# Nanobody variants against 6-carboxy-5,6,7,8-tetrahydropterin synthase

The nanobody covered a mostly helical surface of 6-carboxy-5,6,7,8-tetrahydropterin synthase. Hydrophobic side chains lay among lysines and glutamates there, beside a loop whose backbone was available for hydrogen bonding.

Target sequence: MILTLYTEDYFDAAHFLKNYDGKCANLHGHTWKICVWVRGDENQKLPNGILWDFGNIKKIILEFDHKNINEVLAENPTAENLTLIIYKKLKLDYSHLQFKIRVYEKTHPKESYCETGDFNA

Starting nanobody: EVQLVESGGGVVQPGRSLRLSCAASGFAINFYVMHWVRQAPGKGLEWIGNIGAVGRTNYNPSLKSLVTISRDDSTNTLYLQMNSLRAEDTAIYYCARSPPFTPFGRIDLIDSWGKGTLVTVSS

Predicted starting complex, target first:
């Protein structure tokens, strides 16, 4: 039986976009939202019955929260690159599971996000 | 098992170009930050540059005009192109990896190293 888990959290972080002609080229901040979907078979649960600890999202949050993302990543910190890099990190840490990642740069008044992963909703 | 194997080193005349390769196994290089680092005789480690998991290259400002880092994901191979070689470029050249969340120039975050390949620039 396939299990799909979902969790979300927020982090406050600054960034700027290198080689960009606009306001985003200057250091500025966002409240970012990260959404994590985790999928696996019921037989992939740990002995304690957990497929994936929801608290693991906090490990990702701690890498970025209250930081300048340009100081955390080797990449230009676009929503696209954050989404890809977070996905790659999760696949490295939990290679036996499937993931979908969504990163919102903005949730209000309009949503702006990038999404990637091993499956569609 | 994670392995990084550098090749392409040797003796080369000043002013020539040299391309080093790093064959990676046990992991996909496009999931990590990959680095080149060198150590000249009697000196400390000098970070040359890296390529991020998504493909952005970053370089030591002092070497930027002389080196190019690239990778081939299909062969799982990292490359260092060096141009206009000088005697001071004589060093052991190491391939290395670090997690995707590796800031610019942080060699203390490297979690795997190759054995290195010696480049000697000599007439």

All structures and binding effects were computed with a model, and none was measured. Numbering runs sequentially along each chain, not by an antibody scheme. Each step was compared with its parent, the best design up to that point.

## Step 1: P100G

Binder Pro100, in CDR3, rested against target Lys89 and Leu92. Upon P100G, the complex was predicted to form less readily. The variant had no reliable pose and was dropped. Glycine probably cost both the ring's nonpolar contact and its restraint on the loop.

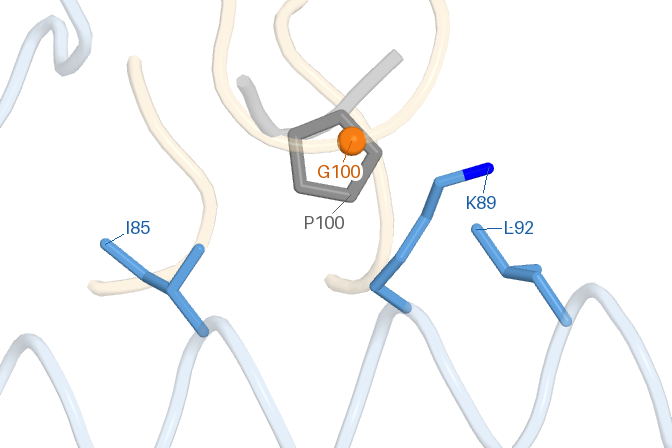
P100G overlaid on the parent's pose near target Ile85, Lys89 and Leu92, with the old side chain gray, the new one orange and target residues blue. Each close-up shows one of several predicted models, with close polar atoms joined by dashes; the discussion ignores those that don't recur across predictions.

## Step 2: F31Y

In CDR1, binder Phe31 lay against target Lys88 and Leu92. F31Y tended to worsen modelled binding. No dependable pose emerged, and phenylalanine stayed. Tyrosine adds only a hydroxyl, which may be costly to bury against leucine and the carbon stem of lysine.

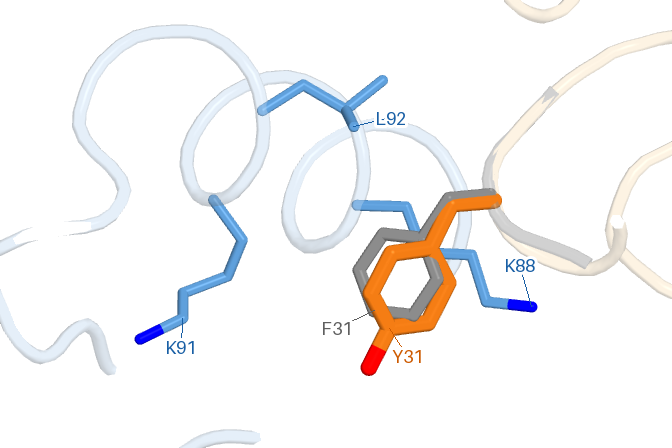
F31Y overlaid on the parent's pose, with target Lys88, Lys91 and Leu92.

## Step 3: V54N and P100W

Binder Val54 in CDR2 touched target Glu75, Leu84 and Ile85, and its backbone hydrogen-bonded to Glu75. Binder Pro100 met target Lys89 and Leu92. With V54N and P100W, the modelled complex seemed more loosely bound. Its geometry was uncertain, and neither mutation was kept. An amide on a hydrophobic patch, an oversized indole, or both could have been responsible.

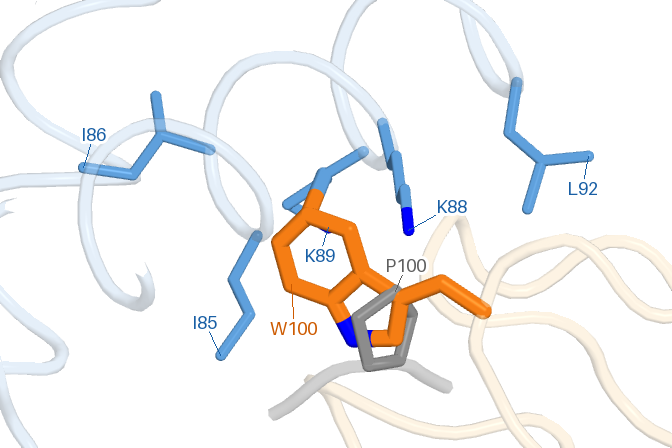
P100W with target Ile85, Lys88, Lys89 and Leu92.

## Step 4: N58L

Binder Asn58, in CDR2, hydrogen-bonded to the backbone of target Ala74. The predicted verdict on N58L was that binding worsened. The variant could not be placed reliably and was set aside. Leucine's side chain cannot make that bond, a likely reason for the loss.

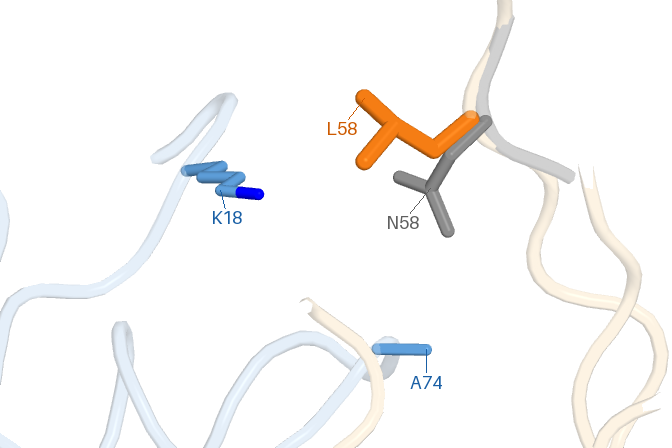
N58L overlaid on the parent's pose, with target Lys18 and Ala74.

## Step 5: P103V

Binder Pro103 in CDR3 sat against target Glu71 and Val72. Upon P103V, the complex was predicted to form about as readily. Valine kept both contacts and, having the amide hydrogen that proline lacks, added a backbone bond to target Val72. Binder Phe101 lost contact with target Leu73, perhaps offsetting that gain. The parent stayed.

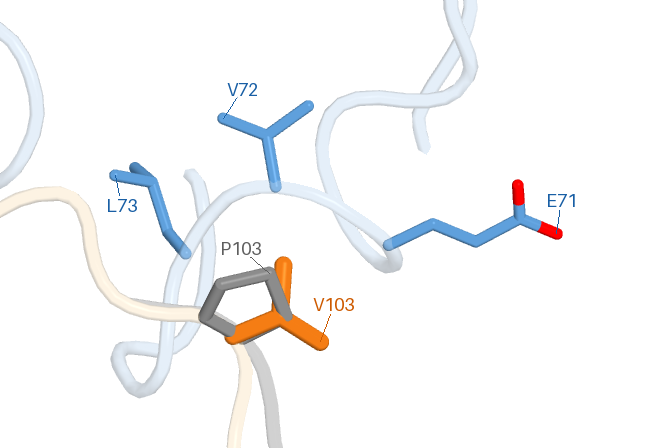
P103V with target Glu71, Val72 and Leu73.

## Step 6: F31Q and N50K

Binder Phe31 leaned on target Lys88 and Leu92, while Asn50 in CDR2 only grazed target Ala74. Together, F31Q and N50K tended to weaken predicted binding. The pair gave no trustworthy pose and was discarded. Lost aromatic packing was a plausible cause, but could not be separated from the added charge.

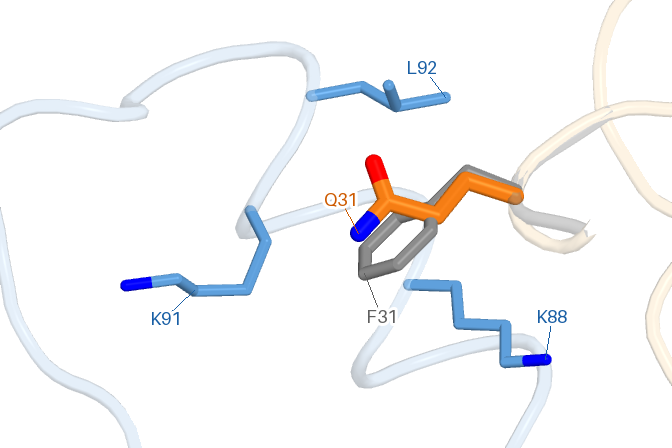
F31Q overlaid on the parent's pose, with target Lys88, Lys91 and Leu92.

## Step 7: N30E and F101H

Binder Asn30 in CDR1 hydrogen-bonded through its backbone to target Lys88. Phe101 in CDR3 nestled among target Glu63, Phe64, Leu73, Ile85, Ile86 and Lys89. With N30E and F101H, the computed complex seemed looser. No clear pose remained, and neither mutation was retained. Histidine may have been too polar for this largely hydrophobic pocket, though the glutamate could also have contributed.

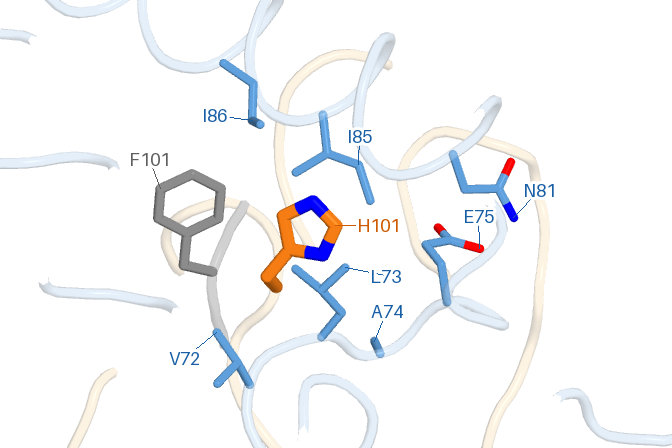
F101H overlaid on the parent's pose, with target Leu73, Ile85 and Ile86.

## Step 8: Y32M and N58E

Binder Tyr32 in CDR1 touched target Leu92, and binder Asn58 bonded to the backbone of target Ala74. For Y32M with N58E, the computed verdict was poorer binding. The pose was unresolved, and the parent stood. Removing either the aromatic ring or the amide's hydrogen-bond donor might have mattered.

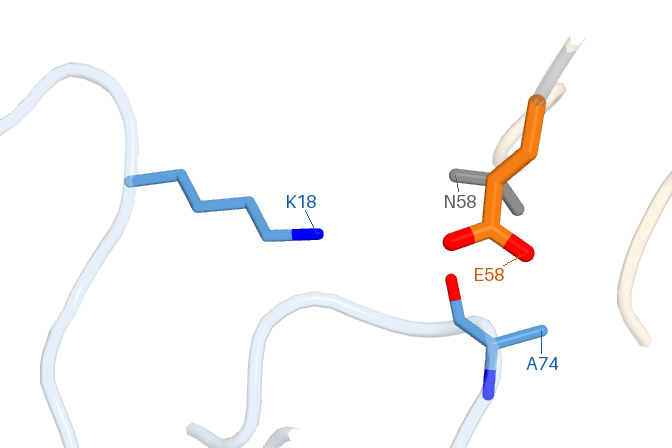
N58E overlaid on the parent's pose, with target Lys18 and Ala74.

## Step 9: R56H

Binder Arg56 in CDR2 contacted target Glu75, also through a backbone hydrogen bond, and lay against the similarly charged target Lys18. Upon R56H, the complex was predicted to form far more readily.

Histidine settled against target Glu75 and Asn76. Binder Thr102 gained a backbone bond with target Val72, while binder residues 55 and 56 lost theirs to target Glu75. The mostly neutral histidine probably relieved repulsion from the lysine, outweighing the lost bonds. This variant became the parent.

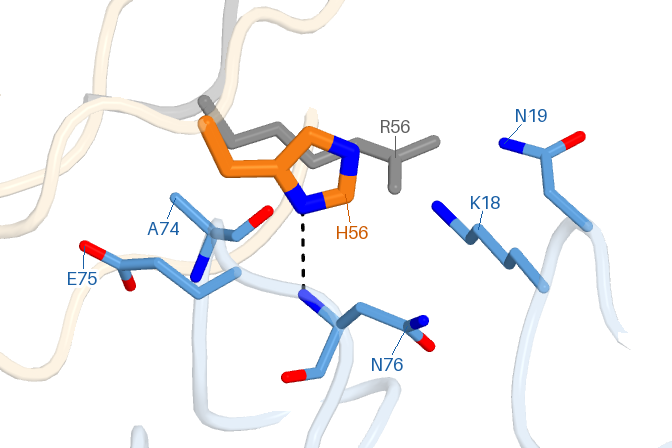
R56H with target Lys18, Glu75 and Asn76.

## Step 10: P100Y

Binder Pro100 still lay on target Lys89 and Leu92. P100Y worsened modelled binding sharply. The variant lacked a credible pose and was dropped. Since glycine had also fared poorly, proline's compact shape and fixed backbone seemed to matter more than added surface.

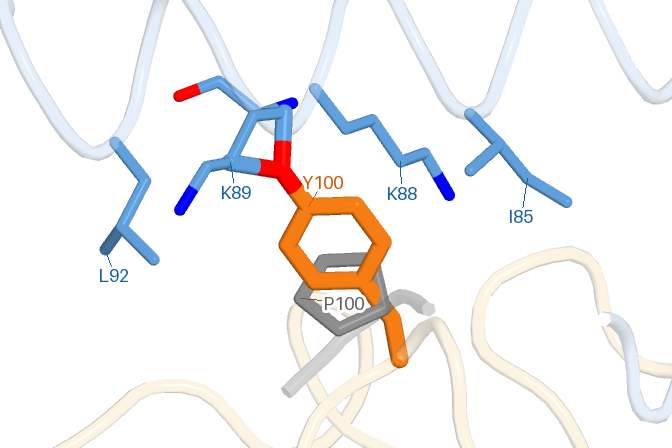
P100Y with target Ile85, Lys88, Lys89 and Leu92.

## Step 11: G55Y

Binder Gly55 in CDR2 only brushed target Glu75 in this parent. With G55Y, the modelled complex seemed less tightly bound. Tyrosine found no lasting target contact and was not kept. The contacts explained little, although the loop may need a backbone shape that glycine adopts easily.

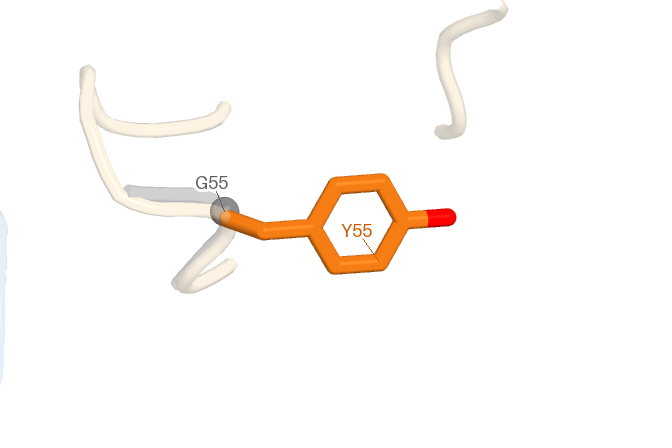
G55Y, with no target residue near enough to draw.

## Step 12: F31V and P100W

Binder Phe31 and Pro100 shared target Leu92 and touched target Lys88 and Lys89, respectively. The predicted verdict on F31V with P100W was much weaker binding. No convincing pose was found, and both were discarded. Shrinking one side chain and enlarging the other probably spoiled the fit along this helix, in unknown proportions.

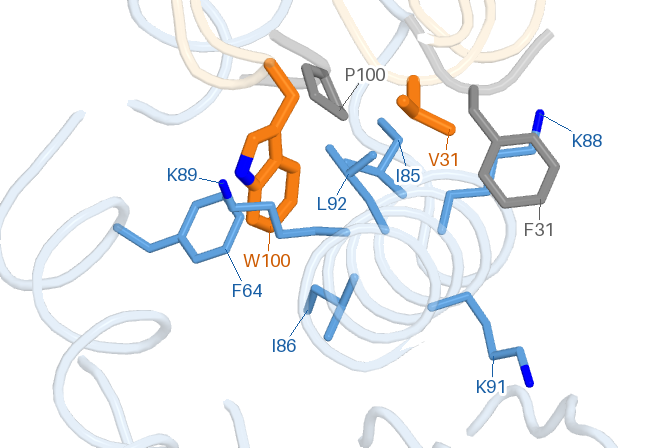
P100W and F31V with target Ile85, Lys88, Lys89 and Leu92.

## Step 13: F101L

In this parent, binder Phe101 contacted target Glu63, Phe64, Leu73, Ile85 and Lys89. Upon F101L, the complex was expected to form less readily. Leucine kept all those contacts except Leu73, suggesting that it suited the pocket chemically but filled it less completely. Phenylalanine stayed.

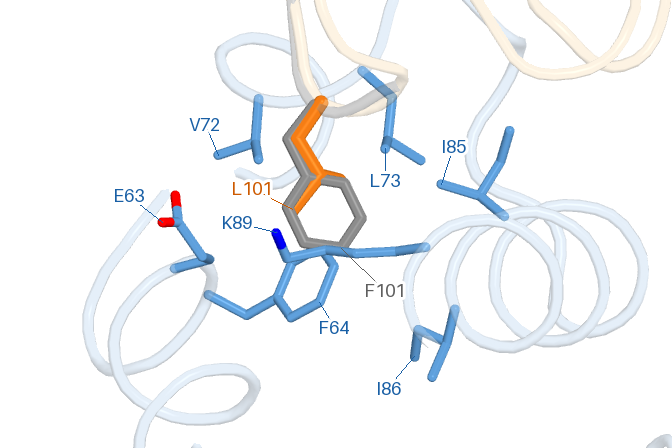
F101L with target Glu63, Phe64, Leu73, Ile85 and Lys89.

## Step 14: H56G

Binder His56 rested on target Glu75 and Asn76. H56G tended to improve predicted binding. The side-chain packing disappeared, but the backbones of binder Gly55 and Gly56 both hydrogen-bonded to target Glu75. Glycine apparently restored these bonds without bringing back arginine's repulsion, and it was carried forward.

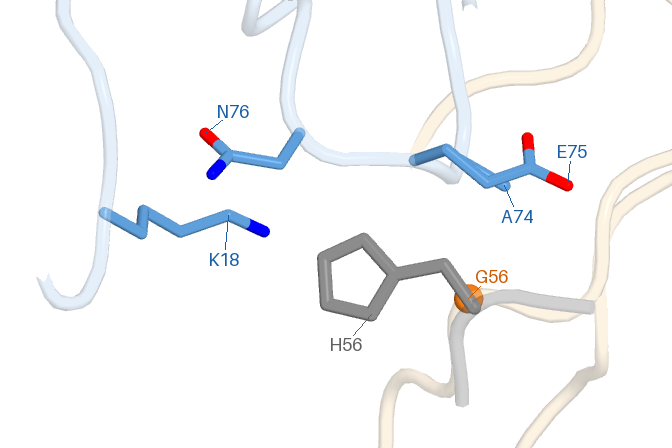
H56G with target Lys18, Ala74, Glu75 and Asn76.

## Step 15: P99D and F104P

Neither Pro99 nor Phe104, both in the binder's CDR3, had a persistent target contact. With P99D and F104P, the modelled complex seemed more tightly bound.

Binder Asp99 lay against target Lys89 and formed a salt bridge with it. Binder Pro104 skimmed target Leu73 and Ala74, and binder Phe101 now reached target Ile60. Charge pairing, a stiffer loop, or both may have helped, but neither mutation was tried alone. Both entered the parent.

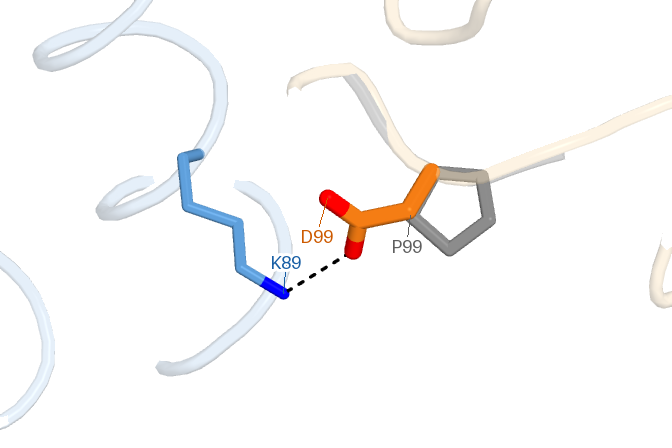
P99D with target Lys89.

## Step 16: N30W

Binder Asn30 held target Lys88 through a backbone hydrogen bond. The computed verdict on N30W was that binding worsened. That bond survived, but binder Phe101 lost target Ile60, and binder Thr102 lost its backbone bond to target Val72. The bulky indole may have shifted how the nanobody sat. Asparagine was retained.

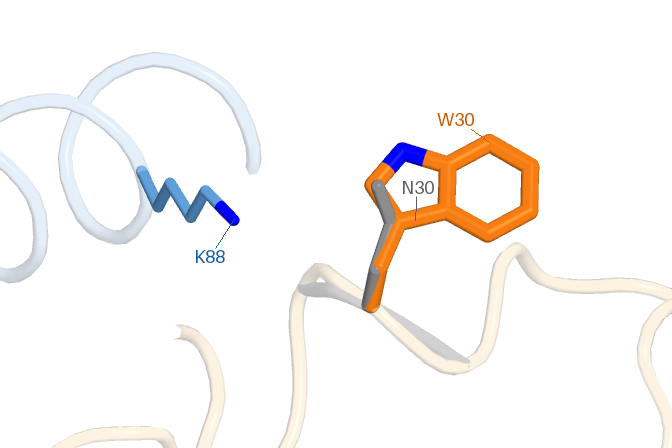
N30W with target Lys88.

## Step 17: F101Y

Binder Phe101 was surrounded by target Ile60, Glu63, Phe64, Leu73, Ile85, Ile86 and Lys89. Upon F101Y, the complex was predicted to form far less readily. There was no reliable pose, and the parent stood. The pocket probably offered the hydroxyl neither room nor a hydrogen-bond partner.

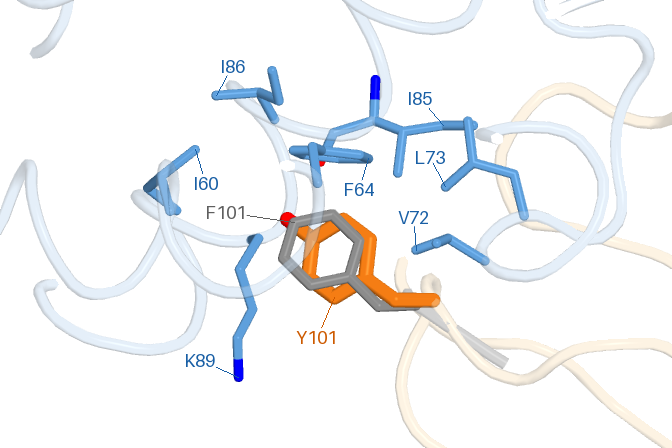
F101Y overlaid on the parent's pose, with target Ile60, Phe64, Leu73 and Ile85.

## The resulting design: R56G, P99D and F104P

The best design carried three mutations and was predicted to bind far better than the start, in a well-defined pose.

Final nanobody: EVQLVESGGGVVQPGRSLRLSCAASGFAINFYVMHWVRQAPGKGLEWIGNIGAVGGTNYNPSLKSLVTISRDDSTNTLYLQMNSLRAEDTAIYYCARSDPFTPPGRIDLIDSWGKGTLVTVSS

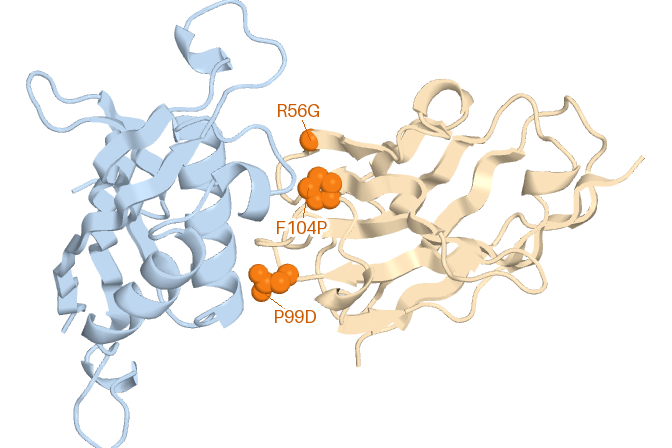
The whole final complex, with the target pale blue, the binder pale orange, and R56G, P99D and F104P as orange spheres.

## What this target wants from a binder

The predictions favored a closely fitted hydrophobic core. Binder position 101 did best as phenylalanine, filling the pocket around target Phe64, Leu73 and Ile85. Binder Pro100 and Phe31 were preferred against target Leu92 and the neighboring lysines. Binder Tyr32 and Val54 added packing, though they were only changed alongside other residues.

Around that core, the predictions favored hydrogen bonds to the target stretch from Val72 to Glu75, supplied by the amide of binder Asn58 and the backbones of binder residues 53 to 56 and Thr102. Glycine did best at binder positions 55 and 56, and position 103 accepted proline or valine. Binder Asp99, facing target Lys89, was favored together with binder Pro104.

On the binder, the predictions argued against positive charge at 56 near target Lys18, bulky rings at 30, 55 or 100, glycine at 100, leucine at 58 or 101, and an added hydroxyl at 31 or 101.